# Mutational analysis of a nanobody designed against a RelE/ParE family toxin

The target was a RelE/ParE family toxin from a type II toxin-antitoxin system of Campylobacterales; the sequence used may represent a single domain. The site lay mainly on helices and included hydrophobic, polar and charged side chains.

Target sequence: MHKILYSNQAYTDLEEAISYISKESSRNAFEYLSRYENKIELLKLNPNMGNDCKNKNIKKSCKILVHESHIIVYKVIKSKKEIFIIRIFHASVNYKNKL

Starting nanobody: EVQLVESGGGVVQPGRSLRLSCAASGFTISSYSMHWVRQAPGKGLEWIGNIFSSGITLYNPSLKSLVTISRDDSTNTLYLQMNSLRAEDTAIYYCARNVGTDPYTPFDYWGKGTLVTVSS

Backbone model:
């Protein structure tokens, strides 16, 4: 099972997503985070479940996984059995310009 | 069998600090995301924050400056440090484990809670 690591920016991205949802409903934020955590557990079991960034015309070595209203950008480091979460963007953001 | 037992609640004066504990048995606490939630009298559940298996923490923005979540892997114990307590912090405080295997099932393991009363 792969270990999950976060970039500093991805951690901030997740905080901002939860903060945004919390403004409308603390319960919705709680439930969103629970579903996010469960998605990450599936990712640990299936590291390649995301789409290759090449399929989205992004030149970086990465994968993209959709989770509800957000896009998780990550890469798999096979030699260390690690999944590195690079960014978490809201789906409305033109994230390709920010990679 | 998975069990979560909260402790450390009681009556405290406003402005004081309090540390709550959640003793876990039947699983390794550092392998899961662990959460603190609370329920004030007559109110719904309010999420306080979590600690991921990685050790990274997230907090409810309205509480972020007042709380700290930590864990001690050697004692398999989760902690909630609360500072500058206010009357509105009066609630039953629960720790909870995310199941982590079903994307649609919320937390299925909860402690019985510990009551914190902030009163002059």
């Amino acid at each position: 099972m792969h270990k999950i690591l976060y970039s500093n920016q991805a951690y901030t991205d997740l905080e901002e997503a939860i903060s945004y949802i919390s403004k409308e409903s603390s319960r919705n934020a709680f439930e969103y985070l629970s579903r996010y955590e469960n998605k990450i557990e599936l990712l640990k079991l299936n590291p390649n479940m995301g789409n290759d960034c090449k399929n989205k015309n992004i030149k970086k070595s990465c994968k993209i996984l959709v989770h509800e209203s957000h896009i998780i950008v990550y890469k798999v480091i096979k030699s260390k059995k690690e999944i590195f979460i690079i960014r978490i963007f809201h789906a409305s953001v033109n994230y390709k310009n920010k990679l | 069998e998975v069990q979560l037992v909260e402790s450390g609640g009681g009556v405290v004066q406003p402005g004081r600090s309090l540390r709550l504990s959640c003793a876990a048995s039947g699983f390794t606490i550092s392998s899961y995301s662990m959460h603190w939630v609370r329920q004030a009298p007559g109110k719904g559940l309010e999420w306080i924050g979590n600690i991921f298996s990685s050790g990274i923490t997230l907090y409810n923005p309205s509480l972020k400056s007042l709380v700290t979540i930590s864990r001690d892997d050697s004692t398999n114990t989760l902690y909630l440090q609360m500072n500058s307590l206010r009357a509105e912090d009066t609630a039953i405080y629960y720790c909870a484990r995310n199941v982590g295997t079903d994307p649609y099932t919320p937390f299925d393991y909860w402690g019985k809670g510990t009551l914190v009363t902030v009163s002059s």

All structures and effects reported here were computed, not measured, and rest on how favorably each predicted interface was rated. Residues are numbered sequentially along each chain, not by an antibody scheme. Each variant was made from, and compared with, the best design so far, termed the baseline.

## N98→Q and P103→Y

The CDR3 mutations N98→Q and P103→Y gave a poorer predicted binder. N98 had hydrogen-bonded to target E37 and the backbone of target S34, while P103 had only grazed the surface. The larger side chains may have fitted badly, but the variant could not be placed reliably.

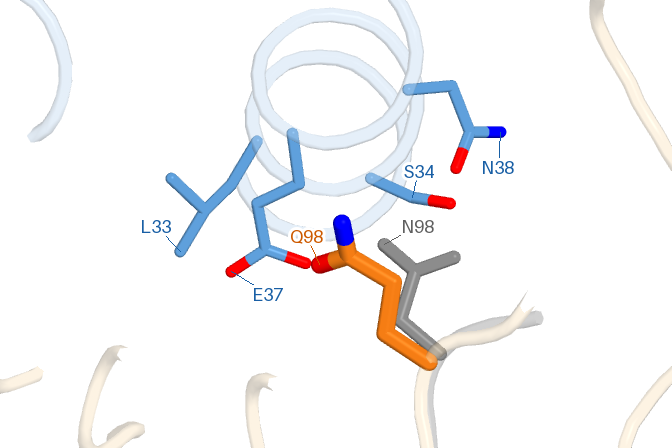
N98→Q laid onto the earlier pose near target L33, S34, E37 and N38, with the old side chain gray, the new one orange and target residues blue. In every panel, a dashed line is a polar contact in that particular model; the text goes by what most predictions agree on, which may be fewer bonds.

## S54→I and D102→S

With S54→I in CDR2 and D102→S in CDR3, the ranking was essentially unchanged, and the baseline stood. I54 gained packing against target Y6, but position 102 lost its backbone hydrogen bond to target N38, and some contacts with target L33 and S34 disappeared. Gains and losses may have cancelled.

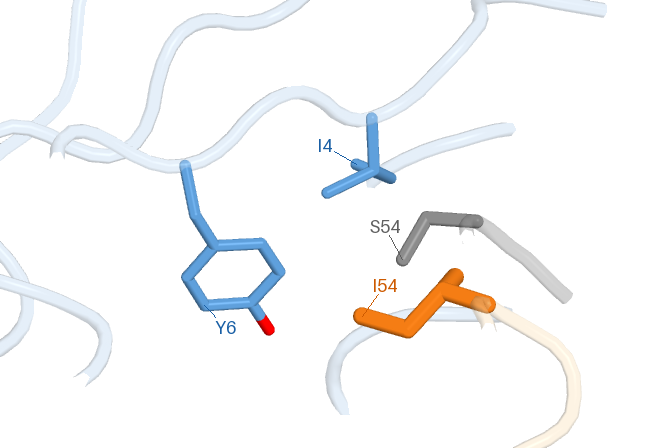
S54→I beside target I4 and Y6.

## S33→H, S53→N and N98→S

The variant combining S33→H, S53→N and N98→S, one in each CDR, ranked about level and was not retained. Position 33 exchanged its hydrogen bond to target E37 for one to target E41. N53 bonded to target E41 and K44, and S98 to target S34 and E37. New polar contacts thus brought no evident advantage.

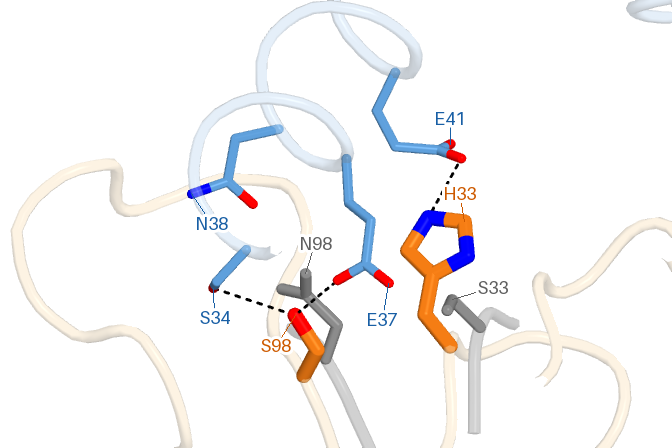
N98→S and S33→H with target S34, E37, N38 and E41.

## N98→S and T101→D

Pairing N98→S with T101→D in CDR3 lowered the ranking. N98 had bonded to target S34 and E37, and T101 had brushed target N38; the variant had no dependable pose. Since S98 had been tolerated in other company, suspicion fell on the aspartate, whose charge may be unwelcome near this acidic stretch of the target.

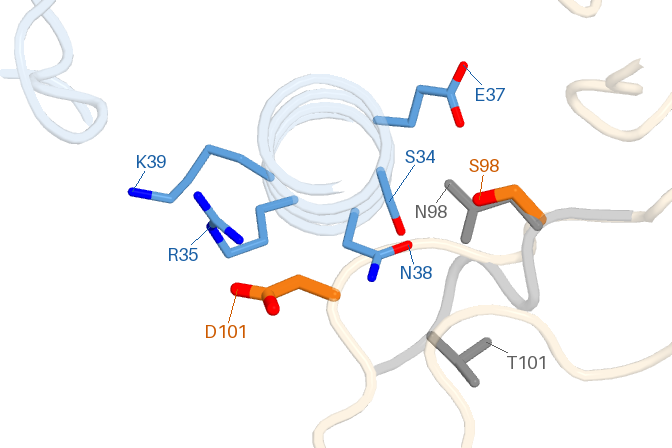
N98→S and T101→D laid onto the earlier pose near target S34, R35, E37, N38 and K39.

## S33→A and Y104→N

S33→A in CDR1 and Y104→N in CDR3 produced a better predicted binder, which became the baseline. A33 still rested against target E37 but lacked serine's hydrogen bond, and N104 gave up tyrosine's marginal contact with target N38. That hydrogen bond appeared dispensable, although the contacts did not explain the gain.

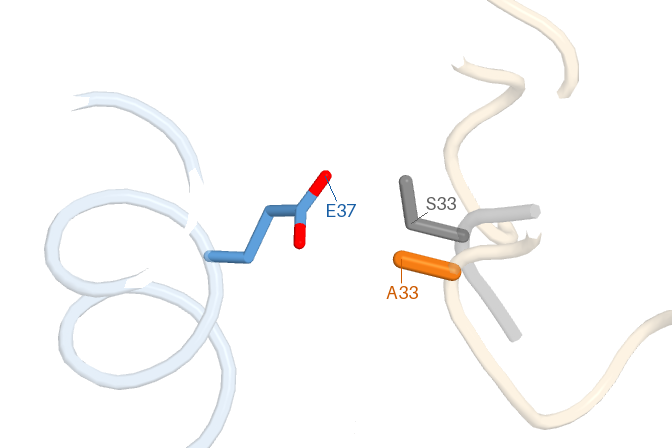
S33→A beside target E37.

## H35→S and N50→L

The variant carrying H35→S in CDR1 and N50→L in CDR2 ranked far lower. Both original residues had hydrogen-bonded to target E37, with H35 also lying against target F30 and N50 against target L33. No reliable complex emerged, possibly because removing these donors together left the carboxylate poorly satisfied.

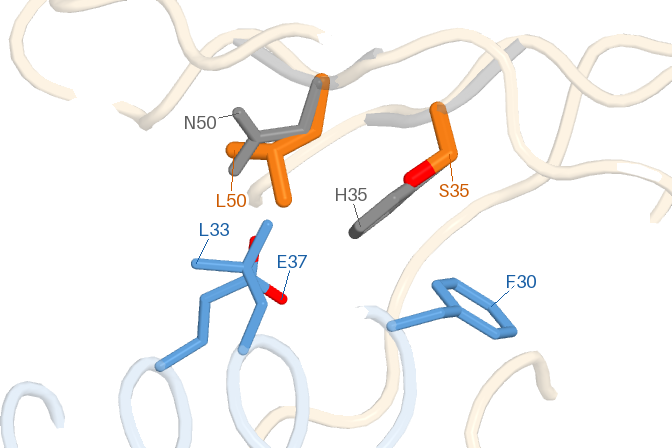
H35→S and N50→L laid onto the earlier pose near target F30, L33 and E37.

## N50→V and F52→R

A much poorer predicted binder resulted from N50→V and F52→R in CDR2. N50 had bonded to target E37, and F52 had packed against target L14, L33, Y36 and E37. The new arrangement was uncertain, but valine's side chain cannot donate a hydrogen bond, and arginine probably suited the largely hydrophobic patch badly.

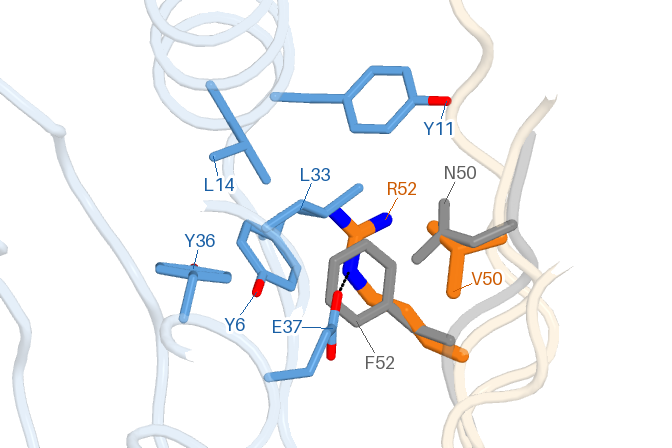
F52→R and N50→V with target Y6, Y11, L14, L33, Y36 and E37.

## L58→N and F107→I

With L58→N in CDR2 and F107→I in CDR3, the design ranked far below the baseline. L58 had nestled among target Y11, L14, E15 and L33, and F107 had met target F30. A polar residue at 58 and a smaller one at 107 may have eroded this packing, though no trustworthy pose was available to check.

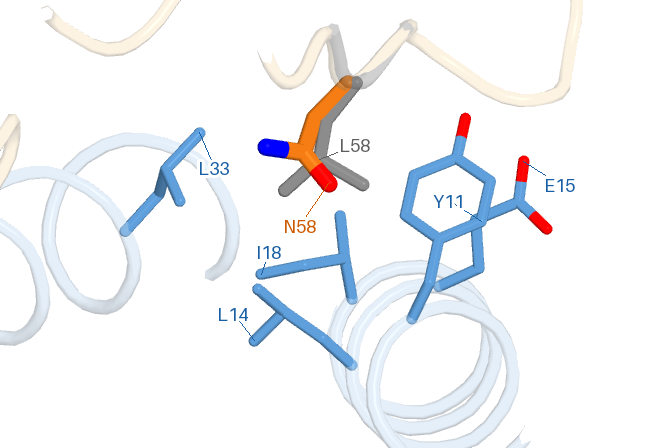
L58→N laid onto the earlier pose near target Y11, L14, E15, I18 and L33.

## H35→I, I56→M and T101→R

Together, H35→I, I56→M and T101→R ranked higher and were carried forward. I35 kept contact with target F30 but lost the hydrogen bond to target E37. In CDR2, M56 lay against target Y6 and Y11, as isoleucine had. R101 packed against target N38 and formed a salt bridge with target E41, a charge pairing consistent with the earlier aspartate result.

The pose also shifted: binder S53 now bonded to target E37, and framework W47 left target F30 and L33. No single mutation could be credited.

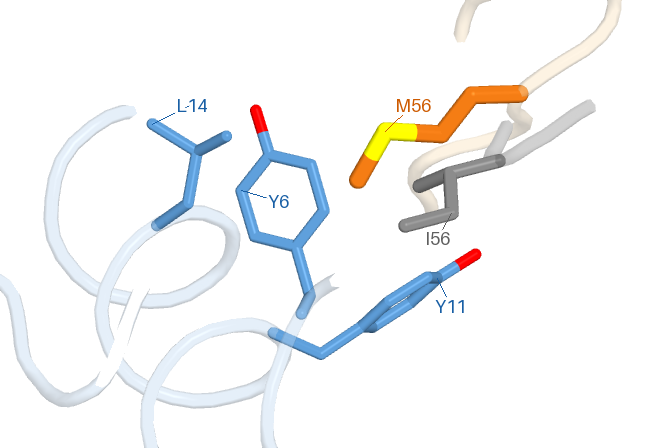
I56→M with target Y6, Y11 and L14.

## S31→D and M56→I

S31→D in CDR1, combined with the reversion M56→I, made a far poorer predicted binder. Position 31 had no persistent target contact in either form, whereas I56 retained target Y6 but lost target Y11. Methionine's longer, flexible chain may have suited the shifted pose better, although an effect of the added charge could not be excluded.

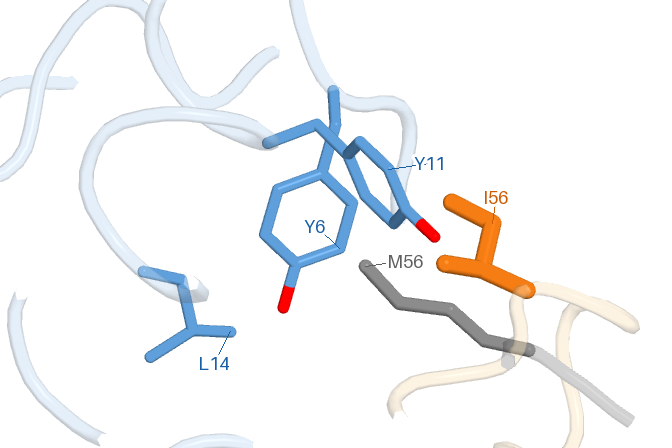
M56→I with target Y6, Y11 and L14.

## I35→H and D108→F

The reversion I35→H, with D108→F in CDR3, ranked higher and supplied the new baseline. H35 regained its hydrogen bond to target E37 and packed against target F30 and L33. Where D108 had made no lasting contact, F108 covered target F30 and S34. The pose shifted again, returning binder W47 to target F30. Either the restored donor or the added aromatic surface, or both, could have helped.

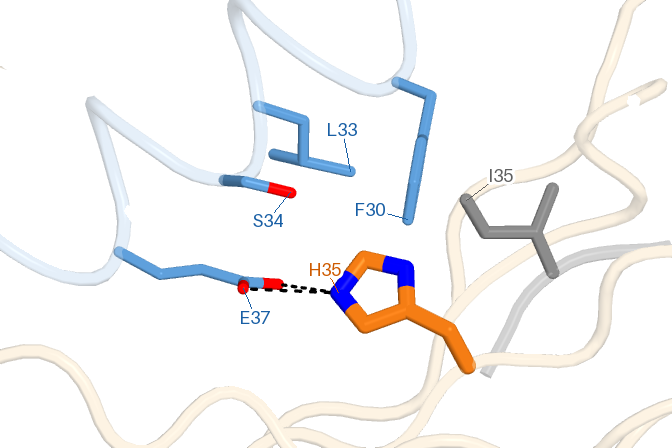
I35→H with target F30, L33, S34 and E37.

## L58→F and D102→G

L58→F and D102→G yielded a poorer predicted binder. F58 kept leucine's contacts with target Y11, L14 and E15 but lost target L33, and G102 no longer made the backbone hydrogen bond to target N38. The ring may have fitted less well, or glycine may have loosened CDR3.

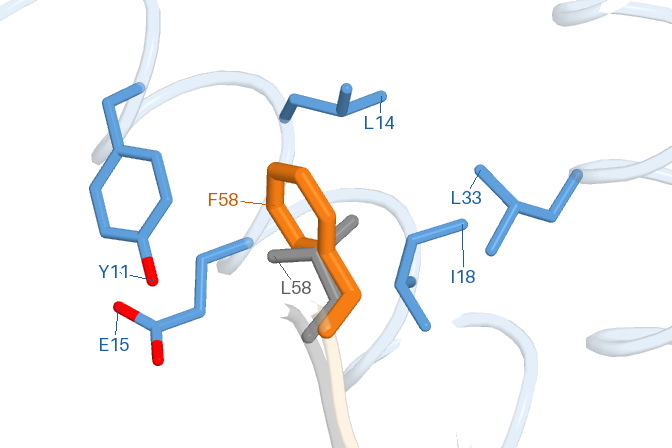
L58→F among target Y11, L14, E15, I18 and L33.

## F52→H and F108→P

The ranking fell sharply with F52→H and F108→P. Position 52 moved from target L14, Y36 and E37 to target I4 and Y6, while P108 abandoned target F30 and S34. Loss of aromatic packing in separate parts of the site was a plausible cause, and new hydrogen bonds elsewhere did not compensate.

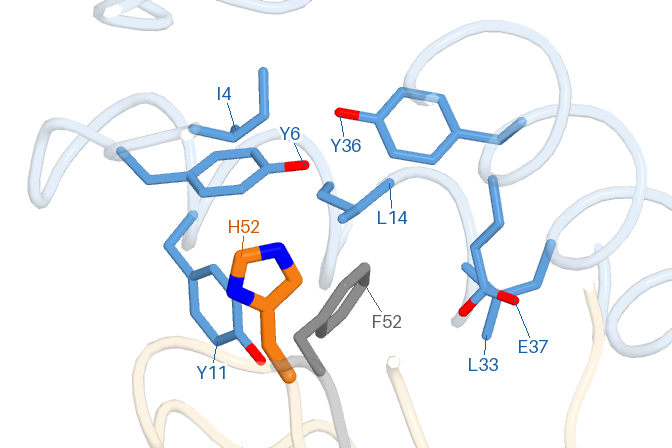
F52→H with target I4, Y6, L14, Y36 and E37.

## N104→D and P106→Q

The CDR3 variant with N104→D and P106→Q ranked alongside the baseline and was not adopted. N104 had merely skimmed target R35, and D104 made no stable contact. Q106 exchanged proline's packing against target S34 and R35 for contact with target E31. This part of the loop seemed comparatively tolerant.

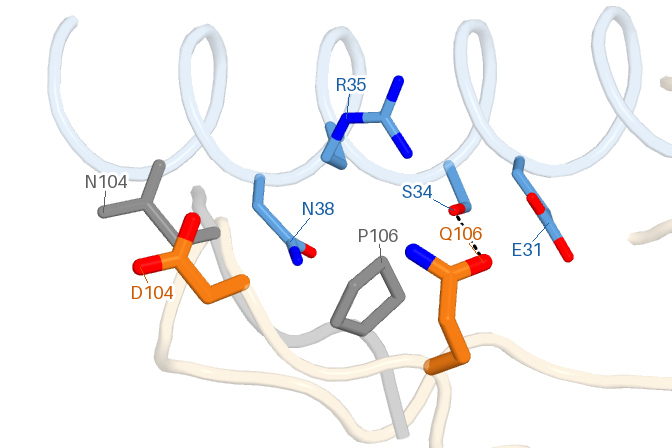
P106→Q and N104→D near target E31, S34, R35 and N38.

## A33→G, M56→I and F108→A

Combining A33→G, M56→I and F108→A gave a much poorer predicted binder. G33 scarcely reached target E37, and A108 lost target S34 and only grazed target F30. I56 still met target Y11, as methionine had. The contacts pointed to the truncations, but the mutations were not separated.

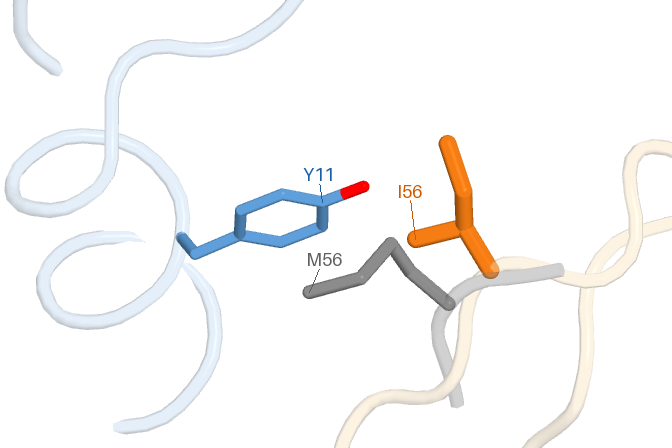
M56→I beside target Y11.

## A33→K and M56→I

A33→K with M56→I ranked far lower. A33 had sat against target E37 and M56 against target Y11, and the variant could not be positioned with confidence. Lysine might have paired with the glutamate, but perhaps could not be accommodated there. Alternatively, the reversion was responsible, since every variant carrying it fell steeply, though it was never tested alone.

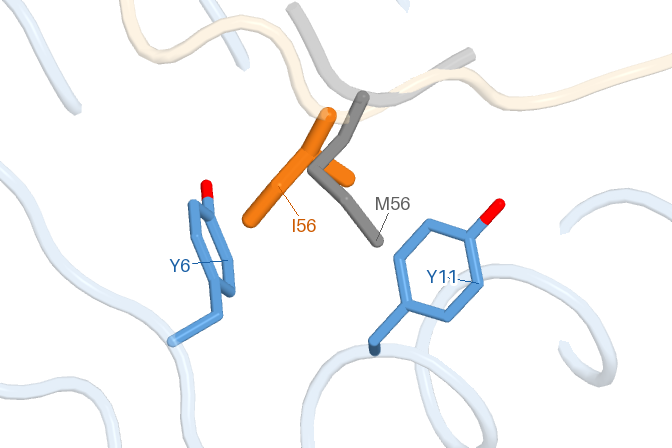
M56→I with target Y6 and Y11.

## H35→K and N98→F

The variant with H35→K and N98→F was a far poorer predicted binder. It adopted a different pose, in which K35 formed a salt bridge with target E37 but lacked histidine's packing against target F30 and L33. F98 lay against target L33 and E37, without asparagine's hydrogen bonds to target S34, E37 and N38. A charge pair apparently could not replace the original network.

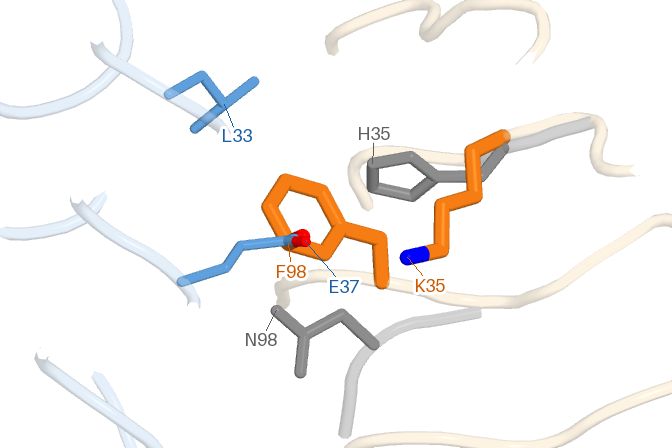
N98→F and H35→K near target L33 and E37, with the old binder laid onto the new pose.

## N50→L and P106→Y

N50→L and P106→Y together ranked lower. L50 stayed against target L33 but lost the hydrogen bond to target E37, and Y106 preserved proline's contacts with target S34 and R35. Binder L58 also lost target L33. The missing donor was a reasonable explanation, as every variant with a nonpolar residue at 50 had ranked below its baseline.

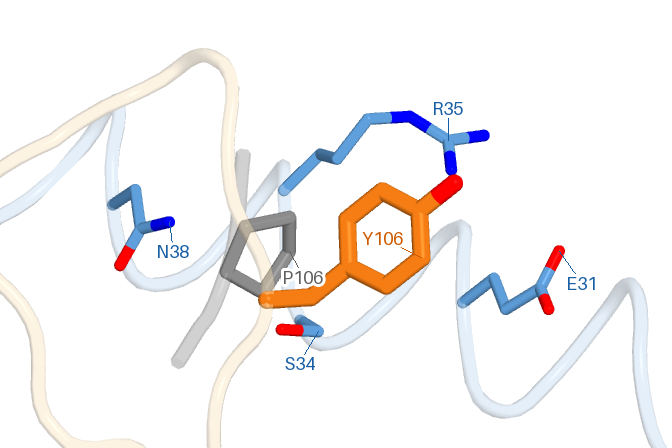
P106→Y near target E31, S34, R35 and N38.

## The resulting design and the target's preferences

The best design was the baseline established by I35→H and D108→F. It differed from the start by S33→A, I56→M, T101→R, Y104→N and D108→F. It was a far better predicted binder than the starting nanobody, although its interface was modelled with only moderate confidence.

Final nanobody: EVQLVESGGGVVQPGRSLRLSCAASGFTISSYAMHWVRQAPGKGLEWIGNIFSSGMTLYNPSLKSLVTISRDDSTNTLYLQMNSLRAEDTAIYYCARNVGRDPNTPFFYWGKGTLVTVSS

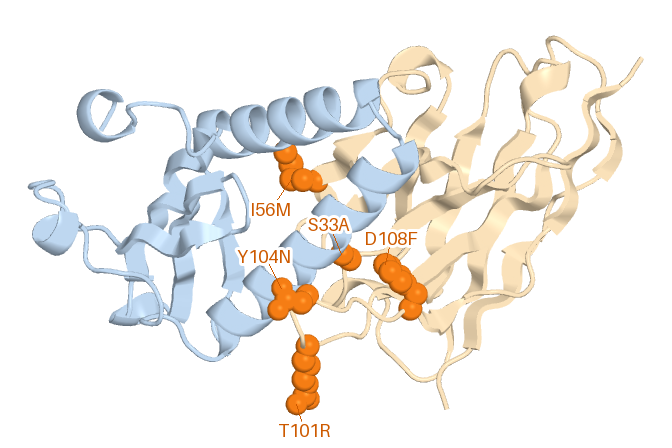
The final complex, with the target pale blue, the binder pale orange and side chains that differ from the start as orange spheres.

Because mutations always came in groups, the preferences at individual positions remain inferences. The predictions favored broad hydrophobic coverage: phenylalanine at 52 against target L14 and Y36, methionine at 56 against target Y11, leucine at 58 against target L14 and L33, and phenylalanine at 108 against target F30. Framework V37, W47 and W110 also met target F30, and framework K64 paired with target E15, but these were never varied.

Around target E37, the predictions favored the hydrogen-bond donors H35, N50 and N98, with a small alanine at 33, although isoleucine at 35 and serine at 98 were each tolerated in one combination. They also favored arginine at 101 and retention of D102, whose backbone bonded to target N38. Positions 104 and 106 appeared more permissive.

The predictions disfavored making the hydrophobic residues at 52, 58 or 108 smaller or more polar, returning 56 to isoleucine, placing nonpolar residues at 50, enlarging 98, or introducing lysine at 33 or 35. An added hydrogen bond or salt bridge was not in itself a sign of a better predicted binder, particularly when existing packing was lost.